The target was a stress-response A/B barrel domain-containing protein from Helotiales. Its binding site combined part of a helix, the following loop and neighbouring strand residues, and the binder was a nanobody of 116 residues.

Target sequence: MAGIIRITMFKAPTQSSRDALLKNYEKLSKTAVKNSTPYILSLQAGESQPNDPRTQGYSVVAKTEFKDLEDMKYYEDSCEAHRWFKGEVKNLGVEGVCCVFFEASVVG

Starting nanobody sequence: QLQLVESGGGLVQAGGSLRLSCTASGSAYWYGWFRQGPGKEREFVAVITGDSEYTYYVDSVKGRFTISRDNAKNTLYLQMNSLKSEDTAVYYCAAWTREPRLKRYWGKGTRVTVSS

Predicted complex (target, then binder):
Amino acid sequence: MAGIIRITMFKAPTQSSRDALLKNYEKLSKTAVKNSTPYILSLQAGESQPNDPRTQGYSVVAKTEFKDLEDMKYYEDSCEAHRWFKGEVKNLGVEGVCCVFFEASVVG
Amino acid sequence: QLQLVESGGGLVQAGGSLRLSCTASGSAYWYGWFRQGPGKEREFVAVITGDSEYTYYVDSVKGRFTISRDNAKNTLYLQMNSLKSEDTAVYYCAAWTREPRLKRYWGKGTRVTVSS
Repeated sequence: MAGIIRITMFKAPTQSSRDALLKNYEKLSKTAVKNSTPYILSLQAGESQPNDPRTQGYSVVAKTEFKDLEDMKYYEDSCEAHRWFKGEVKNLGVEGVCCVFFEASVVG
Repeated sequence: QLQLVESGGGLVQAGGSLRLSCTASGSAYWYGWFRQGPGKEREFVAVITGDSEYTYYVDSVKGRFTISRDNAKNTLYLQMNSLKSEDTAVYYCAAWTREPRLKRYWGKGTRVTVSS
């Protein structure tokens, strides 16, 4: 069943900012609810590999999956855990964010 | 396949207490209780994370019901105090895994009847 894949990448310049982002993603995964139950289909986050010049400064990457566009919009607009997460990001010295979402057209 | 087996339902007088149990055949990411009263849709009651760090309750049971886990026995509990007739329902254990995607499992349910 196709869902919505969202990729979020951060230019987080210090190790402390990268560690904080990952810790905050862990808390996000435990606290994000819709109607009081979990709704994010999957959440994976990690540091990018620093020795690849194609990373262009993006140092933390998260992949989140949602059942449909409605849940992805809920995550963006209404989820209190995600609102908390975005508020925390403001304090981390992040120098850039890239966020895209899509339905998979090719499945290997 | 995660299996969930509830026990502990029965008949109890209003104001009384009852403790429900649910044994899981494996580990889960989240556990919870739902209930379905006569003529109603199944409704959320309480959830707890697998590490027991976060709990959430429906407002109508706050202060009266406590969700908890015994990790060693892989058993979920719902302690129900100050029971009211409106708590009469079939109570369902629920669990969520994420391998690789979120999936919810249900038990068969256990009946709770609160008499006045």

Residues were numbered sequentially along each chain, without an antibody scheme. On the target, the helix supplied Ser29, Lys30 and Thr31, the loop Val33 and Ser36 to Ile40, and the strands Leu41, Ser42 and Glu65. Each variant was made from, and compared with, the best design so far, termed the reference. All structures, and all gains, losses and neutral effects, were estimated computationally rather than measured.

The first variant was G50A+Y56I. Binder Gly50 had no stable target contact, while Tyr56 lay against target Val33. On this prediction, the pair would make binding stronger. Ala50 also made no lasting contact, but Ile56 reached both Val33 and Ser36, suggesting that a branched aliphatic side chain suited this loop. Elsewhere, binder Tyr29 moved to target Pro38, Arg98 took over hydrogen bonding to target Ser29, and Trp30 traded packing against target Lys30 for a hydrogen bond to its backbone. Neither change could be credited alone, and both were carried forward.

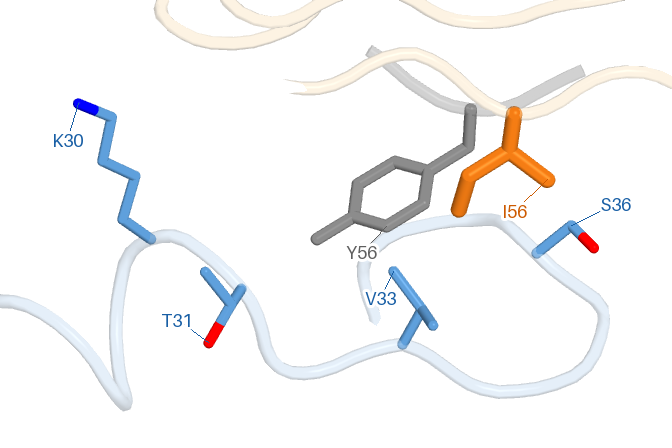
Y56I is shown with the old side chain in gray, the new one in orange, and target Lys30, Thr31, Val33 and Ser36 in blue. Throughout, dashed lines are the polar contacts of just the one model drawn; the discussion ignores those that don't recur across predictions.

In Y54V+R98L, binder Tyr54 had rested on target Thr31, while Arg98 had hydrogen-bonded to target Ser29 and the Ile40 backbone and lain along Leu41 and Ser42. With these changes in place, the target was predicted to be engaged far worse than by the reference. No reliable binding pose emerged, so the loss of the ring could not be separated from that of the hydrogen bond donor.

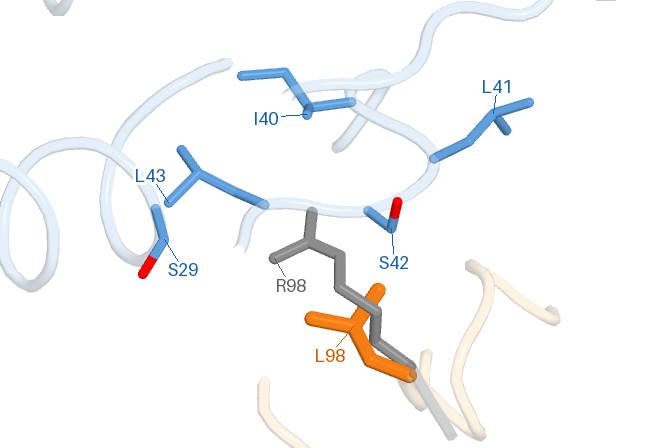
R98L is shown beside target Ser29 and Ile40 to Leu43.

Y54S+L102Y altered the same tyrosine together with binder Leu102, which had nestled against target Pro38 to Leu41 and shared a main-chain hydrogen bond with Leu41. Benchmarked against the reference, this variant ranked far lower for predicted binding. Its placement was uncertain, but tyrosine may have been too bulky where the two backbones met, and serine too small to cover Thr31.

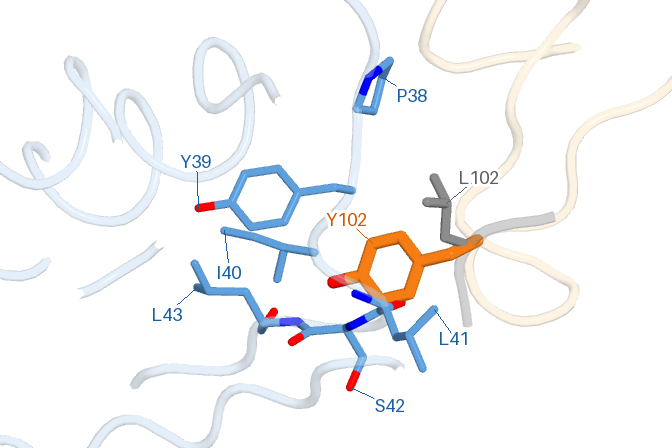
L102Y is overlaid on the reference pose, with target Pro38 to Leu43.

Y54E+W96T replaced two binder aromatics, Tyr54 at target Thr31 and Trp96 at target Thr37 and Pro38. The computed result was a large setback, with no dependable model of the complex. Threonine probably could not reproduce the broad face that tryptophan offered to proline, although a charge at position 54 may also have been costly.

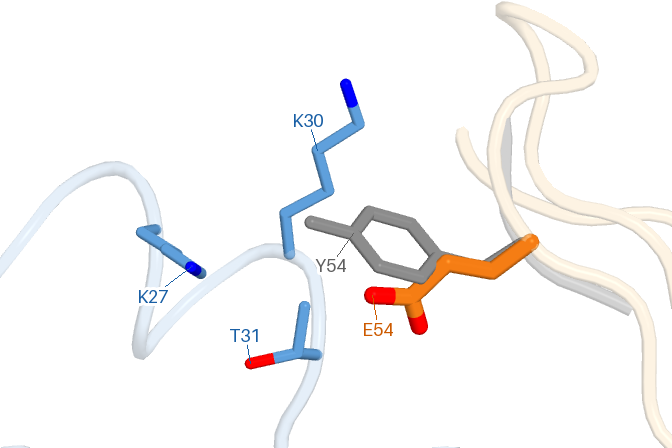
Y54E is overlaid on the reference pose, with target Lys27, Lys30 and Thr31.

W30H+R98Y changed binder Arg98 along with Trp30, which had contacted target Val33 and Pro38 and hydrogen-bonded to the Lys30 backbone. According to the prediction, binding would be much weaker. New contacts could not be assigned. Histidine can donate a hydrogen bond, but its smaller ring plausibly covered less of the nonpolar loop surface, and the contribution of Tyr98 was unresolved.

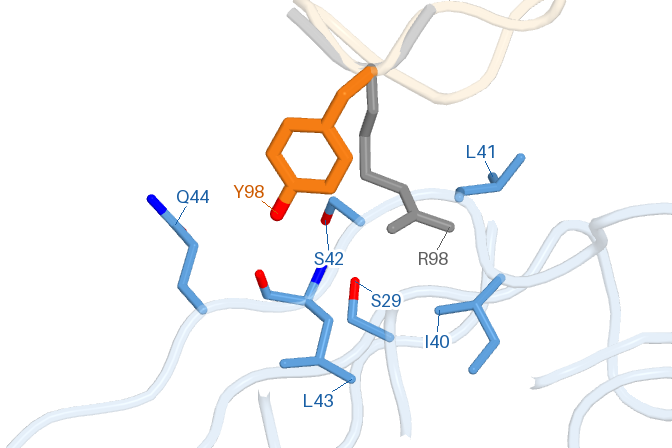
R98Y is overlaid on the reference pose, with target Ser29 and Ile40 to Gln44.

W30Q+T49D paired another replacement of that tryptophan with a change at binder Thr49, which had only grazed target Lys30. Modelled engagement was far poorer than that of the reference, and no trustworthy pose was obtained. An aspartate near the lysine might have offered charge attraction, but any such benefit was apparently outweighed, perhaps by loss of the indole ring.

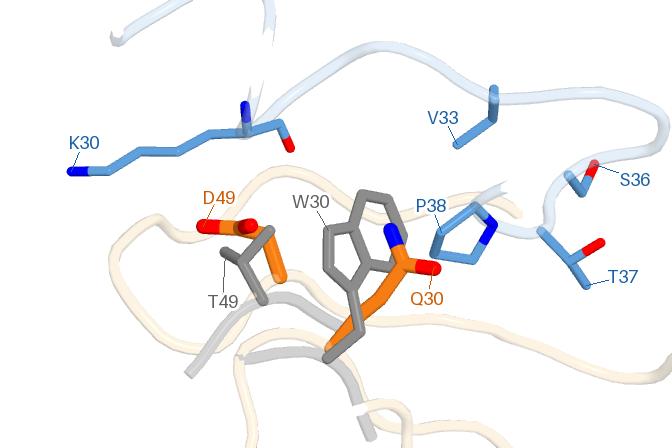
W30Q+T49D is shown with target Lys30, Val33 and Ser36 to Pro38.

T49E+R98Q exchanged the same marginal threonine and the binder arginine that had spanned target Ser29 and Ile40 to Ser42. Against the reference, the variant ranked much lower for predicted binding and could not be placed with confidence. Both changes made the binder more negative, but no contacts were available to show whether charge or shape mattered.

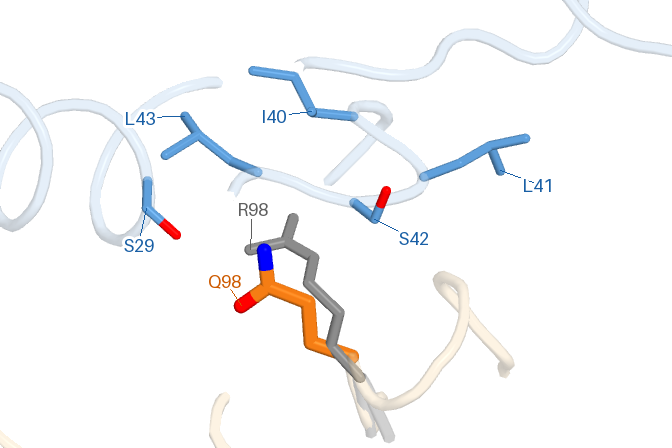
R98Q is overlaid on the reference pose, with target Ser29 and Ile40 to Leu43.

R98Y+R101L removed two binder arginines, Arg98 beside target Leu41 and Ser42, and Arg101, which had formed a salt bridge with target Glu65. In summary, the prediction was a major setback. The binding geometry remained undefined, but leucine could not pair with a carboxylate, making the lost salt bridge a plausible contributor.

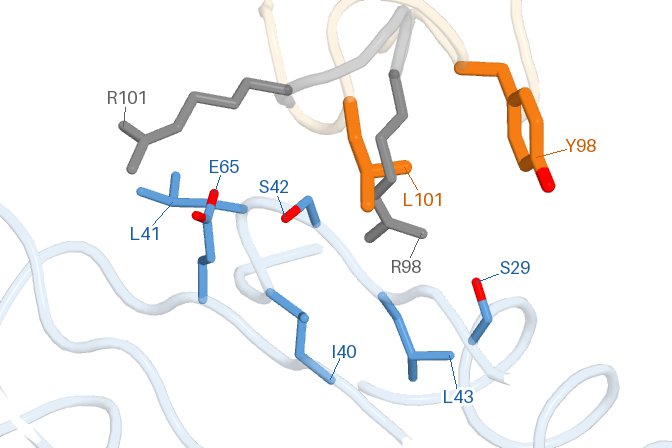
R98Y+R101L is overlaid on the reference pose, with target Ser29, Ile40 to Leu43 and Glu65.

R98K+P100L kept a positive charge at position 98 and replaced binder Pro100, which had lightly brushed target Leu41 and Ser42. On this prediction, binding would be about the same, and the reference was retained. Lys98 kept only the hydrogen bond to target Ser29, Leu100 remained peripheral, and binder Ile56 lost contact with target Val33. The additional contacts of arginine therefore appeared dispensable in this setting.

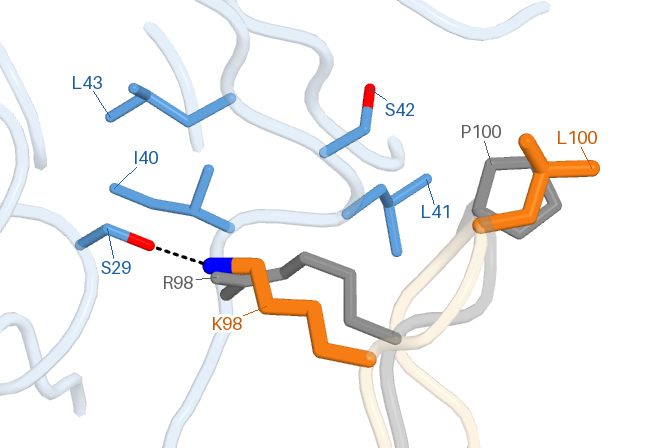
R98K+P100L is shown with target Ser29 and Ile40 to Leu43.

T49D+R101L changed the binder threonine at the edge of target Lys30 and the arginine paired with target Glu65. With both changes present, predicted engagement fell far below that of the reference, leaving no credible pose. This second poor result with R101L was consistent with an important salt bridge, although T49D had also appeared in an unfavorable pair.

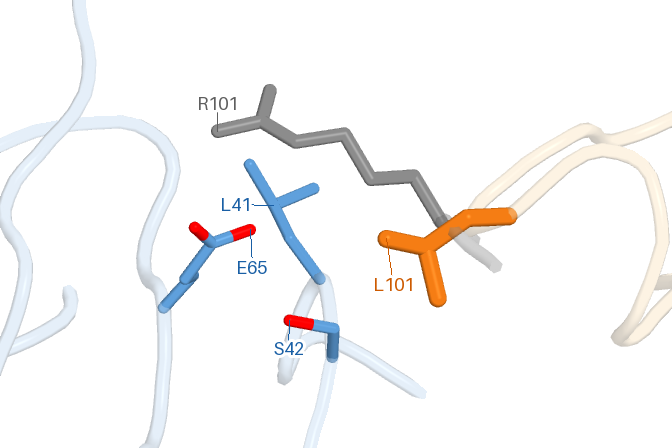
R101L is overlaid on the reference pose, with target Leu41, Ser42 and Glu65.

In S52G+R98Y, binder Ser52 had lacked any persistent target contact, whereas Arg98 had linked the target helix and strand. The variant ranked about equally with the reference for predicted binding and was not adopted. Gly52 made no stable contact, and Tyr98 simply leaned on target Leu41. Binder Tyr29 left target Pro38, while Trp30 reverted from hydrogen bonding to packing at target Lys30. Tyrosine thus seemed tolerable at position 98, pointing to W30H and R101L as the likelier causes of the earlier losses with R98Y.

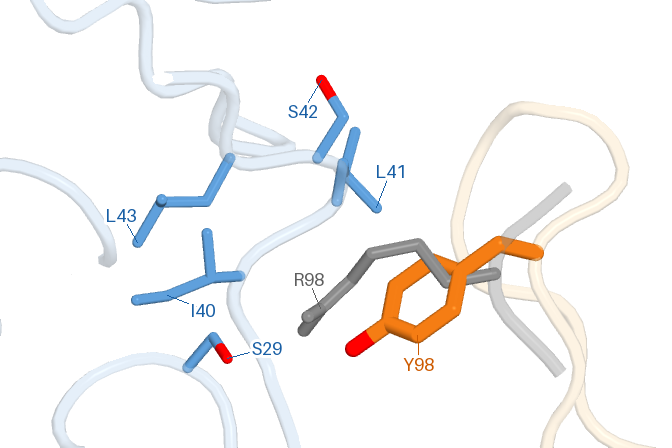
R98Y is shown beside target Ser29 and Ile40 to Leu43.

R98Y+L102I combined that tyrosine with an isomer of binder Leu102, the residue seated against target Pro38 to Leu41. The computed outcome was a severe setback, without a reliable pose. Since R98Y had been tolerated alongside S52G, suspicion fell on isoleucine, whose branch next to the backbone may have disturbed the packing or the main-chain hydrogen bond to Leu41.

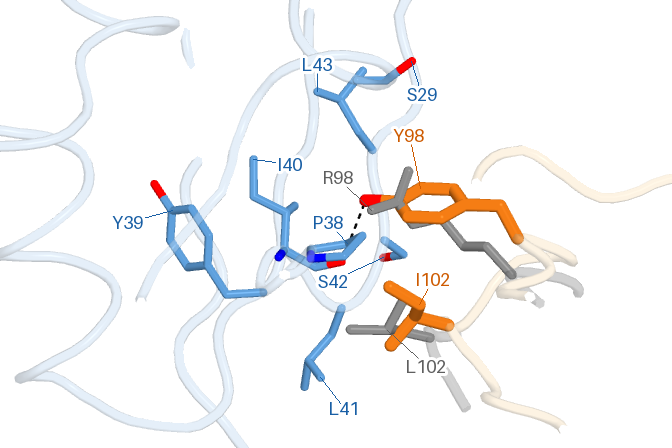
R98Y+L102I is shown with target Ser29 and Pro38 to Leu43.

Y29R+T49S replaced binder Tyr29, which had lain against target Pro38, and Thr49, at the fringe of target Lys30. The prediction indicated stronger binding, and this variant became the reference. Neither new residue held a steady target contact. Binder Tyr54 gained packing against target Lys27, while Trp30 lost target Val33 and Arg98 lost its hydrogen bond to target Ser29. These contacts did not readily explain the gain.

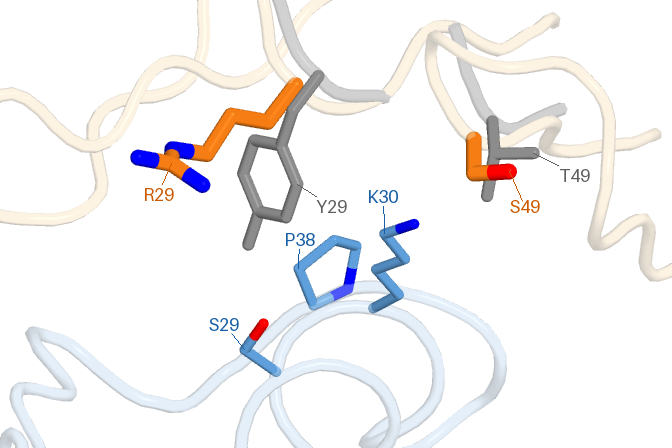
Y29R+T49S is shown with target Ser29, Lys30 and Pro38.

Y54F+R101E removed the hydroxyl of binder Tyr54, by then touching target Lys27, Lys30 and Thr31, and reversed the charge facing target Glu65. In the model, the target was engaged far worse than by the reference. The pose shifted, with Phe54 retaining only Thr31, Glu101 merely skimming target Leu41, and binder Arg98 leaving target Ser42. Replacing a salt bridge with like-charge repulsion was the most plausible cause.

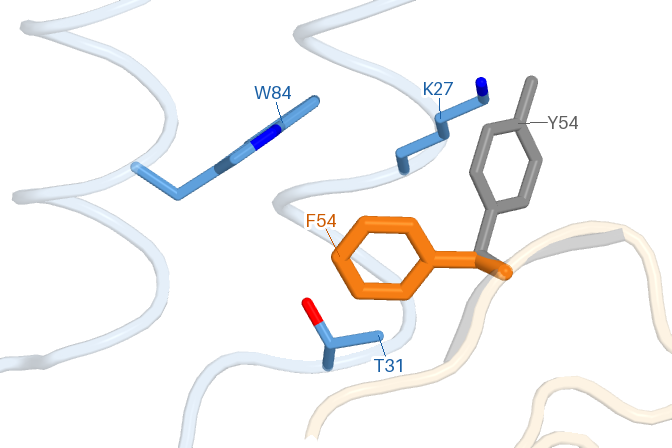
Y54F is shown with the reference binder overlaid on the new pose, beside target Lys27, Thr31 and Trp84.

Y54F+R98L joined the same change at position 54 to replacement of binder Arg98, which had still bonded to the target Ile40 backbone and contacted Leu41 and Ser42. Benchmarked against the reference, it ranked higher for predicted binding, and both changes were kept. Phe54 packed against target Thr31 and Val33, Leu98 made only glancing contact with target Ser29, Ile40 and Leu41, and binder Ser49 gained contact with target Lys30. The contrast with Y54V+R98L suggested that position 54 needed an aromatic ring, although the backgrounds also differed at positions 29 and 49. The result further implicated R101E in the preceding loss.

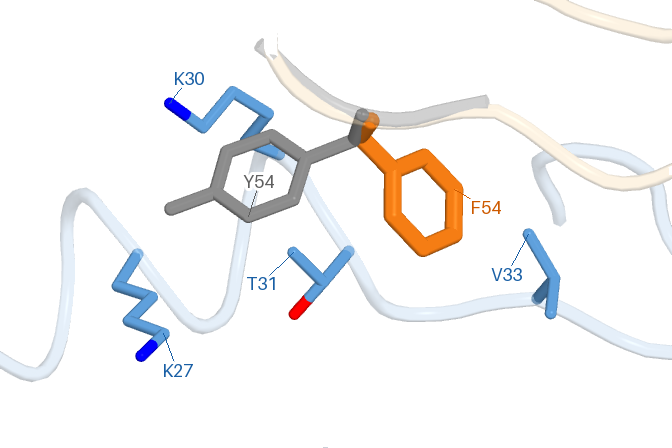
Y54F is shown with target Lys27, Lys30, Thr31 and Val33.

W96V+L102W shrank binder Trp96, which had covered target Thr37 and Pro38, and enlarged Leu102, which had fitted against target Pro38 to Leu41. The prediction amounted to a large setback, and the complex could not be modelled reliably. Added bulk at one position apparently could not replace bulk lost at the other, and may itself have obstructed backbone pairing.

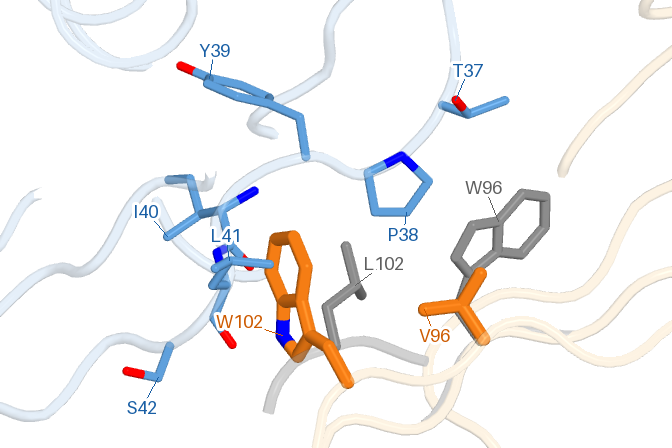
W96V+L102W is overlaid on the reference pose, with target Thr37 to Ser42.

The best design overall carried Y29R+T49S+G50A+Y54F+Y56I+R98L. It ranked far above the start for predicted binding, and its interface was modelled with confidence. In that model, binder Arg29 hydrogen-bonded to target Ser29, a contact not seen steadily when the change was introduced.

Final nanobody sequence: QLQLVESGGGLVQAGGSLRLSCTASGSARWYGWFRQGPGKEREFVAVISADSEFTIYVDSVKGRFTISRDNAKNTLYLQMNSLKSEDTAVYYCAAWTLEPRLKRYWGKGTRVTVSS

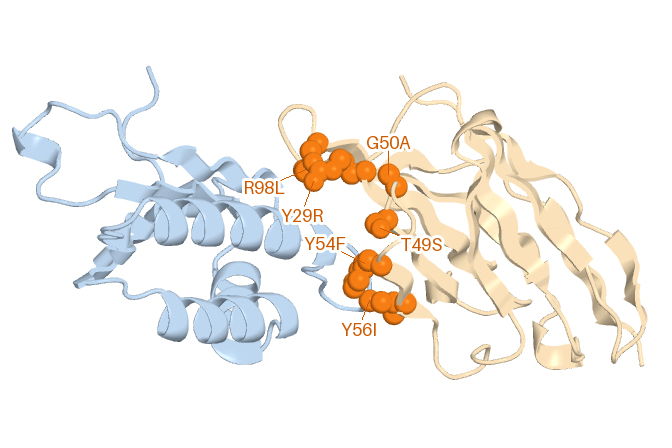
The whole final complex is shown with the target in pale blue, the binder in pale orange, and side chains differing from the start as orange spheres.

Taken together, the predictions favored a binder that covered the target loop with large nonpolar side chains. Binder Trp30 and Trp96 both met target Pro38, while Leu102 packed along Pro38 to Leu41 and paired with the Leu41 backbone. An aromatic ring at binder position 54 suited target Thr31 and Val33, and isoleucine at 56 suited Val33 and Ser36. Binder Phe34 and Phe44 added packing around target Thr37 but were never varied. Complementary charges flanked this patch, with binder Arg101 facing target Glu65, and the untested Asp51 and Glu53 facing target Lys30. Position 98 was more permissive, accepting lysine, tyrosine or leucine with suitable partners.

Because all changes came in pairs, individual preferences remained inferences. Within that limit, the predictions favored keeping both tryptophans, Leu102 and Arg101, with a small neutral residue at position 49. They disfavored smaller side chains at 30 or 96, nonaromatic residues at 54, acidic residues at 49, loss or reversal of the charge at 101, and aromatic or beta-branched replacements at 102.